Side chain changes in a minibinder against head decoration protein

The starting design is a helical minibinder of 81 residues, modelled with its first helix lying across strands and loops of its target, head decoration protein. Nothing here is measured in a laboratory: both structures and outcomes are computed predictions.

Target sequence: MTEKYELKYDNLIAGGVSPVVSKGETVKSGGVYLRGTVLGRITEGGKLVPVDSSKTDGSERPYAVLAETVDAKEDKAAAVYLTGEFNKDALIFGGSDTVDKHEVVLREIGIFVKTTV

Starting binder sequence: DHYWSYDEIQMAATLLVNQMLRNKLAKGEKVIKDEFIAEVFSRLKDGLGAEYLEPLSDKERAEMVEKALRELGYDPEKIFQ

Computed backbone of the complex, before any changes:
């Protein structure tokens, strides 16, 4: 085995439809965020944080899925998927949330969650 | 490429443990220790890269997951079957 390409075929992407990628989004400082984190967008300033239905600042609703793991010791630019088909079990949510809380809104914005077989 | 320290790996593990445990509890599924730990580290490999995890022994991996559970407010002895 002379090559390693596992990162291109990880557990997150679940469908054949190419996701829409946005590059230039700012993830708010808060530590390590993993690829596959569902992000909400804080209305004031537009920074992204893990979606958390307990919030009232705009980040209670999903906006995107983090496309790359980042260490956000300070605010950090990151690529996100605005749309796509994702493995339901690979998604990460903030607070006490699970996918059930957000699935309808995710579908409405073009983010489809699927169970891989 | 970013270099991931032990503490950053621990933080990432805690994120995965939180989500995976909540999903299992919501579905009423049993949490089997060796399987849960293996899945956490399989998903960490996907998120961070295998080279950061390879130096961790099975004991260190278990300790990392147990620490994550305690930080989240769970007792590892009560959570695992």
């Amino acid at each position: 085995m002379t090559e390693k390409y596992e990162l291109k075929y990880d557990n997150l992407i679940a469908g054949g439809v190419s996701p829409v990628v946005s590059k230039g989004e700012t993830v708010k400082s808060g530590g390590v965020y993993l690829r596959g984190t569902v992000l909400g967008r804080i209305t004031e300033g537009g920074k992204l944080v893990p979606v958390d239905s307990s919030k009232t600042d705009g980040s209670e609703r999903p906006y995107a899925v983090l496309a790359e793991t980042v260490d956000a010791k300070e605010d950090k630019a990151a690529a996100v998927y605005l749309t796509g088909e994702f493995n339901k079990d690979a998604l990460i949510f903030g607070g006490s949330d699970t996918v059930d809380k957000h699935e309808v809104v995710l579908r409405e914005i073009g983010i489809f969650v699927k169970t891989t077989v | 490429d970013h270099y991931w320290s032990y503490d950053e790996i621990q933080m990432a593990a805690t994120l995965l443990v939180n989500q995976m445990l909540r999903n299992k509890l919501a579905k009423g599924e049993k949490v089997i220790k060796d399987e849960f730990i293996a899945e956490v580290f399989s998903r960490l490999k996907d998120g961070l890269g295998a080279e950061y995890l390879e130096p961790l022994s099975d004991k260190e991996r278990a300790e990392m997951v147990e620490k994550a559970l305690r930080e989240l407010g769970y007792d590892p002895e009560k959570i695992f079957q």

Near the binder's N terminus, H2 rests against target D71, and W4 covers target V32, T69, V70 and D71. In the first helix, binder E8 and M11 both meet target V32, and E8 also forms a salt bridge with target K73 while lying close to the negative charge of D71. Binder A12, L15 and L16 gather around target L34.

Farther along, binder Q19 touches target I92 and hydrogen bonds to the backbone of target F93, R22 leans on target S96, and K27 pairs with target D89. From the binder's second helix, R43 bonds to the backbone of target D89, D46 lies against target D10, and the G47 backbone bonds to target T69. Each step below mutates the best design so far, called the reference, and is compared with it.

1. What does R to K at binder position 43 do? It leaves the design about level by the score, so the starting design remains the reference. Lysine keeps the positive charge and makes the same hydrogen bond as arginine to the backbone of target D89. Nearby, binder D46 trades contact with target D10 for a bond to N11, and binder L48 meets target L34 as L15 leaves it.

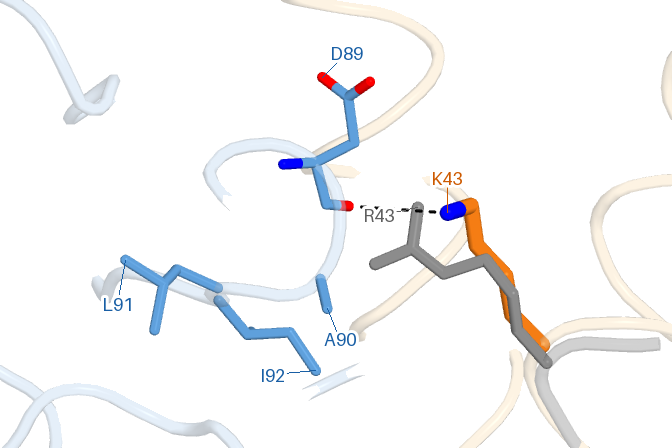
R to K at position 43 is shown with the old side chain in gray, the new one in orange, and target D89, A90, L91 and I92 in blue. Throughout, dashed lines are the polar contacts of just the one model drawn; the description keeps to bonds found in a majority of the models.

2. How does R to N at position 22 fare? The variant is a far better predicted binder and becomes the reference. Arginine only rests against target S96, while asparagine keeps that contact and adds a hydrogen bond to the backbone of target G95. Binder Q19 also gains packing against target F93. A short amide seems to suit the exposed backbone of this loop, and the gain comes even though binder K27 loses its salt bridge.

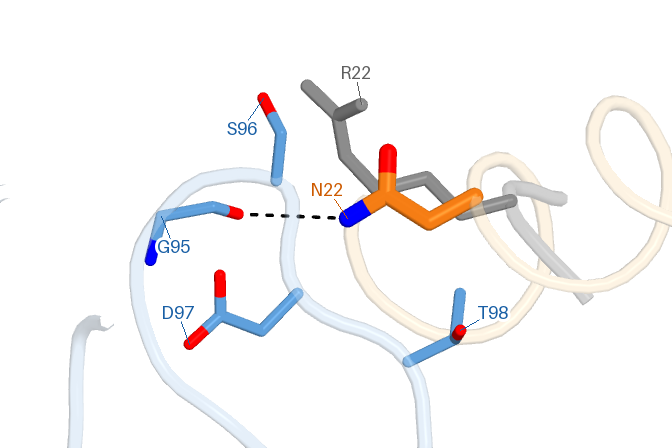
R to N at position 22 is shown beside target G95, S96, D97 and T98.

3. What follows from W to F at position 4, M to I at position 11 and E to D at position 71 of the binder? Together they are computed to be strongly unfavorable and are dropped. The smaller F4 ring reaches only target V32, giving up T69, V70 and D71, and I11 merely grazes the V32 that methionine lies against. Binder position 71 has no lasting target contact in either form. Lost packing is the likely cause, though its share between positions 4 and 11 is unknown.

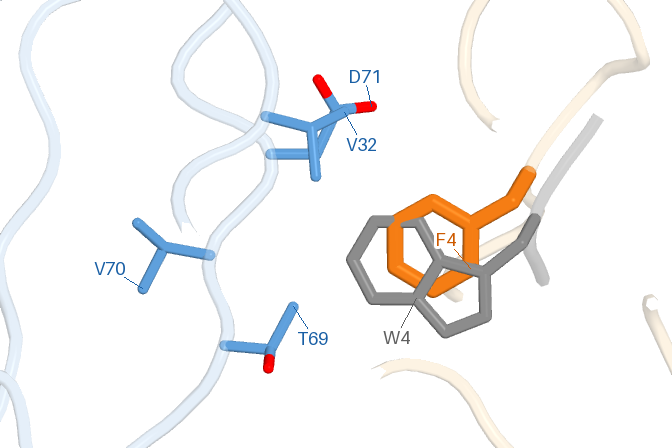
W to F at position 4 is shown with target V32, T69, V70 and D71.

4. What about N to S at position 23 with L to T at position 48? This pair is far inferior by the score, and the reference stands. In the reference, binder N23 brushes target T98, and L48 in the second helix sits against target L34. The variant cannot be placed reliably, so its contacts are unknown. A smaller, more polar threonine might cover that leucine poorly, but the serine could matter too.

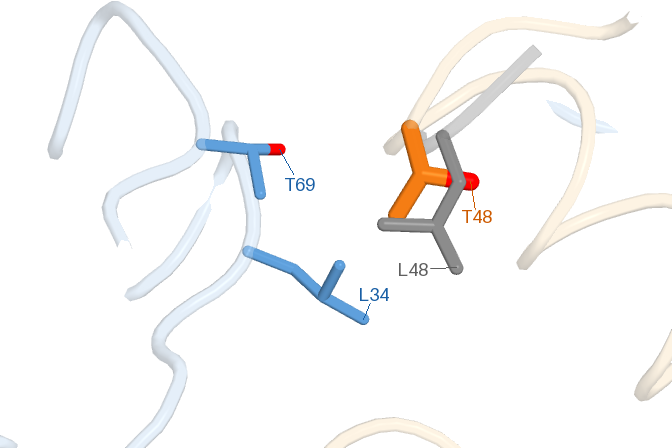
L to T at position 48 is shown near target L34 and T69.

5. How does the design respond to A to G at position 12 and Q to S at position 19? The pair is predicted to stabilize the complex, and both mutations enter the reference. Alanine presses on target L34, whereas glycine only skims V32 and L34. Serine keeps glutamine's contacts with target I92 and F93, including the F93 backbone bond, but lacks its bond to the D97 backbone. Binder L15 now reaches target Y33 and I92, and N23 settles against target T98. Smaller side chains may let the helix seat more closely, although neither mutation is tested alone.

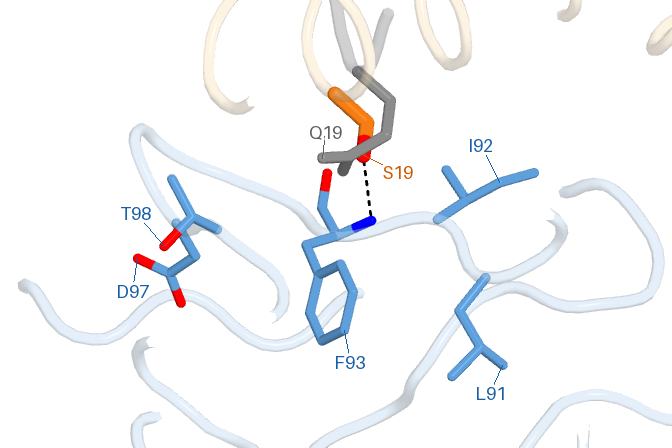
Q to S at position 19 is shown among target L91, I92, F93, D97 and T98.

6. What comes of D to S at position 1, E to Q at position 8 and I to V at position 79? The result is superior by the score, and all three are carried forward. Glutamine stays against target V32 and gives up the salt bridge to target K73, but it hydrogen bonds to target D71, where glutamate brings a like charge. Binder D46 gains a bond to target N11, while W4 lets go of target V32 and D71. Binder positions 1 and 79 make no persistent target contact, so relief of repulsion at position 8 is a plausible, though unisolated, explanation.

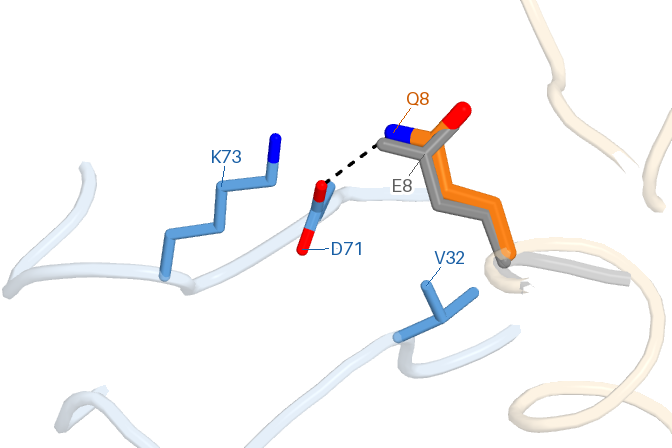
E to Q at position 8 is shown with target V32, D71 and K73.

7. What happens with G to V at position 12, N to G at position 22 and D to K at position 46? They give a much poorer predicted binder and are not kept. Valine fills the space beside target V32 and L34, glycine loses asparagine's hold on target G95 and S96, and lysine exchanges the bond to target N11 for a faint touch on target E6. The binder also shifts, with M11 sliding from target V32 to G31. Both the added bulk and the lost hydrogen bonds could contribute.

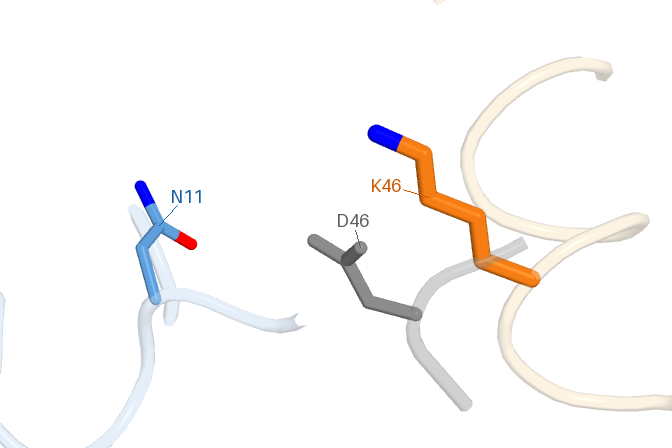
D to K at position 46 is shown next to target N11.

8. How do N to D at position 22 and D to E at position 46 compare with the reference? They are computed to be unfavorable, so the reference holds. D22 still meets target S96 but makes no bond to the G95 backbone, perhaps because aspartate lacks the amide's hydrogen bond donor. The longer E46 loses the bond to target N11 and only brushes the target from K8 to N11. Each mutation looks conservative, yet each removes a hydrogen bond.

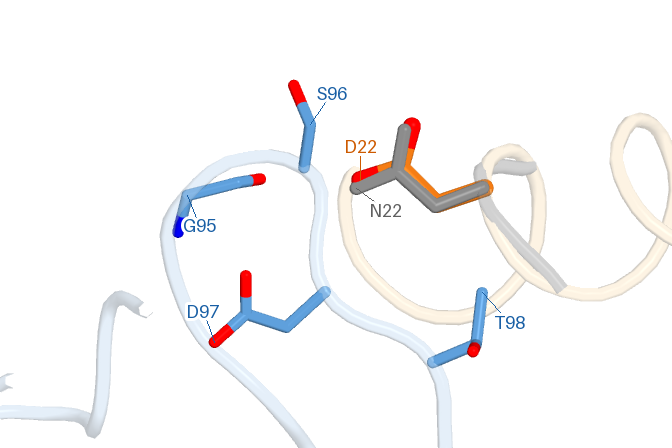
N to D at position 22 is shown alongside target G95, S96, D97 and T98.

9. What is the effect of R to W at position 43? Predicted binding is essentially unchanged, and the reference keeps arginine. Arginine bonds to the backbone of target D89, A90 and L91, while tryptophan lies against target N11, D89 and A90 without those bonds. The broad ring may recover in packing what is lost in polar contact.

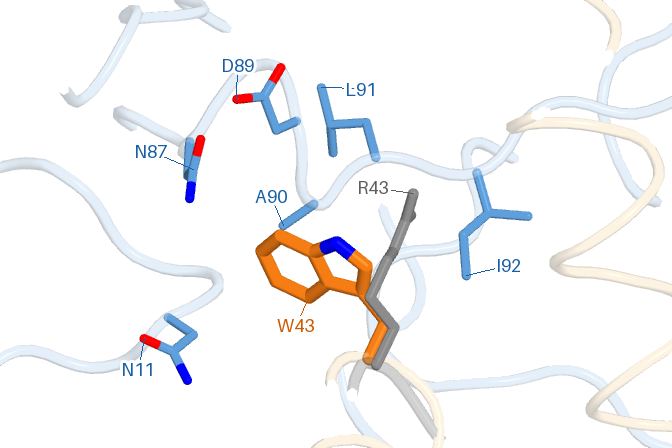
R to W at position 43 is shown with target N11, N87, D89, A90, L91 and I92.

10. Where do G to W at position 12 and N to D at position 23 lead? They are predicted to destabilize the complex greatly and are set aside. No dependable placement emerges for the variant. In the reference, G12 lies close to target V32 and L34, probably leaving little room for tryptophan. Binder N23 rests on target T98 and bonds to the V99 backbone, a role that aspartate may fill poorly in a stretch bearing the target's acidic D97 and D100.

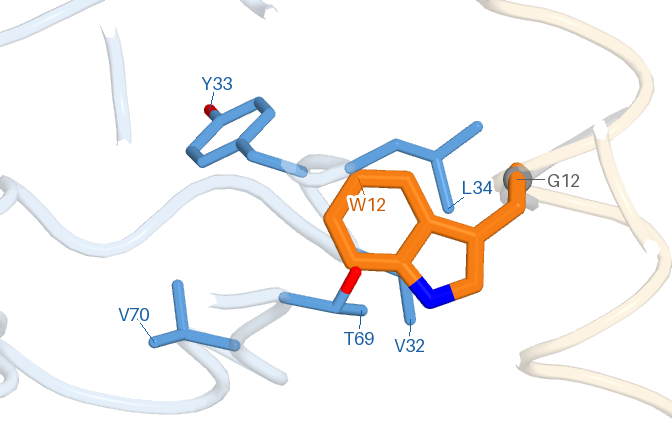
G to W at position 12 is shown with the variant laid onto the earlier design's pose, near target V32, Y33, L34, T69 and V70.

11. What does M to S at binder position 11 bring? The two designs are about equal by the score, and methionine stays. Serine still touches target V32 and adds a hydrogen bond to its backbone, which may offset the smaller nonpolar surface.

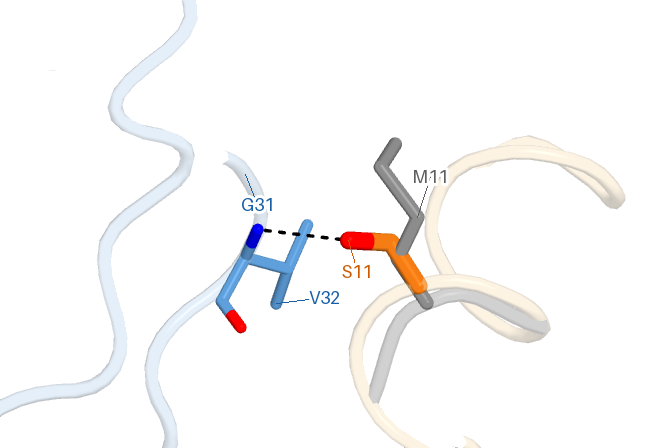
M to S at position 11 is shown beside target G31 and V32.

12. How does S to E at position 19 turn out? It is computed to be highly unfavorable, and serine is retained. Serine fits against target I92 and F93 and bonds to the F93 backbone, whereas the variant has no trustworthy pose to inspect. Since the similarly sized glutamine is accommodated here in earlier designs, length alone is an unlikely cause. A negative charge against these nonpolar residues and their backbone may be the greater difficulty.

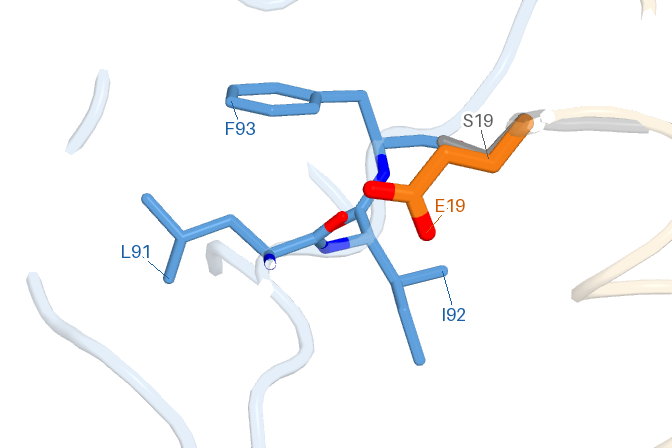
S to E at position 19 is shown with the variant overlaid on the earlier design's pose, beside target L91, I92 and F93.

13. And W to Y at position 4? The variant is a far poorer predicted binder, so tryptophan remains. Tryptophan lies against target T69, while tyrosine meets V32 and D71 instead. The change spreads along the helix: despite some new contacts, binder Q8 loses packing with target D71, L15 with target L34, and S19 with target F93. The larger ring may help hold the whole helix in place, which also fits the phenylalanine variant in step 3.

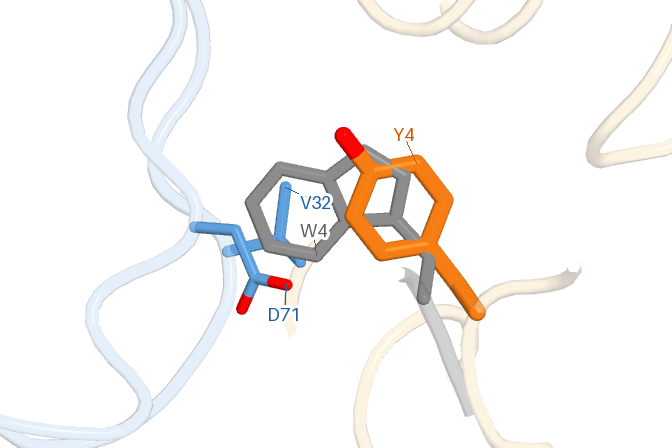
W to Y at position 4 is shown with the old binder laid onto the new pose, near target V32 and D71.

14. What results from A to S at position 26, L to K at position 44 and D to P at position 46? The combination is far inferior by the score and is discarded. In the reference, A26 hardly reaches target T98, L44 sits against target L34, and D46 bonds to target N11. The variant's position is too uncertain to give contacts. Lysine would put charge beside a nonpolar residue, and proline would remove a hydrogen bond and could distort the second helix, but no single mutation can be blamed.

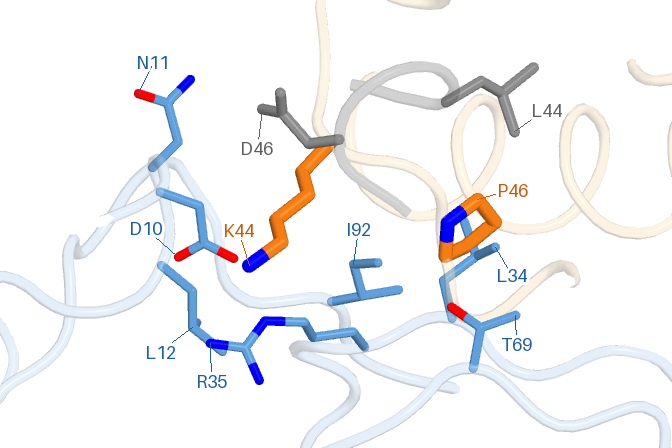
D to P at position 46 and L to K at position 44 are shown with the variant laid onto the earlier design's pose, among target D10, N11, L12, L34, R35, T69 and I92.

15. How do L to N at position 15, S to N at position 19 and D to E at position 46 perform? They are predicted to destabilize the complex markedly, leaving the reference as it is. N15 bonds to the backbone of target V32 but abandons leucine's packing with target Y33, L34 and I92. N19 bonds to the backbone of target L91 as well as F93, and E46 touches target N11 without bonding. Binder N23 and R43 lose their bonds to target V99 and A90, respectively. The new hydrogen bonds apparently cannot repay these losses.

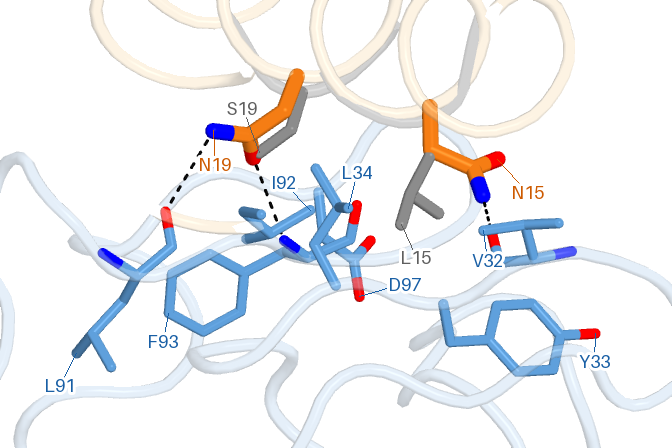
S to N at position 19 and L to N at position 15 are shown with target V32, Y33, L34, L91, I92, F93 and D97.

16. What does Q to I at position 8 do? It makes a poorer predicted binder, and glutamine is kept. Isoleucine still contacts target V32 and D71 but cannot hydrogen bond to the aspartate. Binder L15 also comes away from target Y33, L34 and I92. Taken with step 6, this suggests that target D71 prefers a neutral hydrogen bond donor to an acidic or nonpolar neighbor.

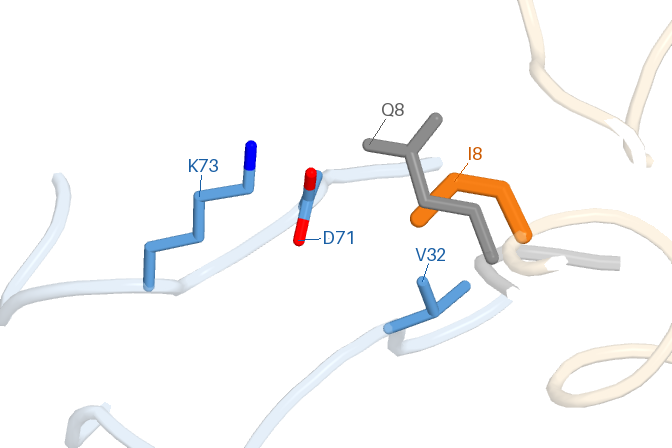
Q to I at position 8 is shown near target V32, D71 and K73.

The best design overall is the reference from step 6, a far better predicted binder than the start, with a confidently modelled interface. It differs from the start in carrying S1, Q8, G12, S19, N22 and V79.

Final binder sequence: SHYWSYDQIQMGATLLVNSMLNNKLAKGEKVIKDEFIAEVFSRLKDGLGAEYLEPLSDKERAEMVEKALRELGYDPEKVFQ

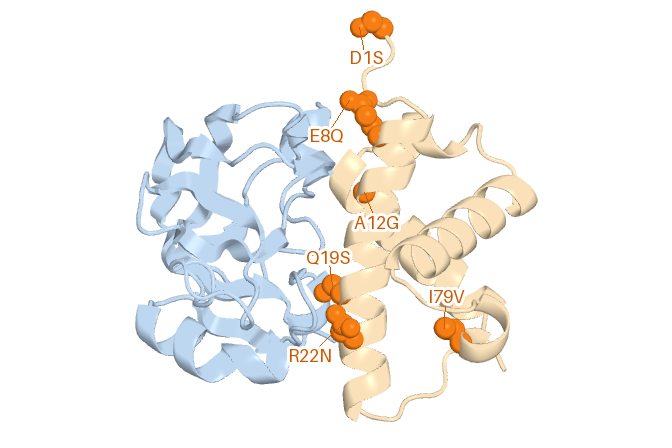
The whole final complex is shown with the target in pale blue, the binder in pale orange, and the side chains that differ from the start as orange spheres.

For this target, the predictions favor a nonpolar center flanked by well placed polar side chains. Binder leucines 15, 16, 44 and 48 surround target L34, with L15 and L16 also reaching target I92. Small residues at binder positions 12 and 19, glycine and serine, are favored as a pair. The clearest single preferences are tryptophan at position 4 against target T69, glutamine at position 8 bonding to target D71, and asparagine at position 22 bonding to the backbone of target G95. Binder N23 and D46 add bonds to target V99 and N11, though they are varied only in combination. There is more freedom at binder position 43, which accepts lysine or tryptophan, and at position 11, which accepts serine.

The predictions argue against a smaller ring at binder position 4, isoleucine at 8 and glutamate at 19. With less certainty, because the mutations come in groups, they also disfavor bulk at 12, acidic residues at 22 and 23, replacing the aspartate at 46, and polar or charged substitutes for the central leucines.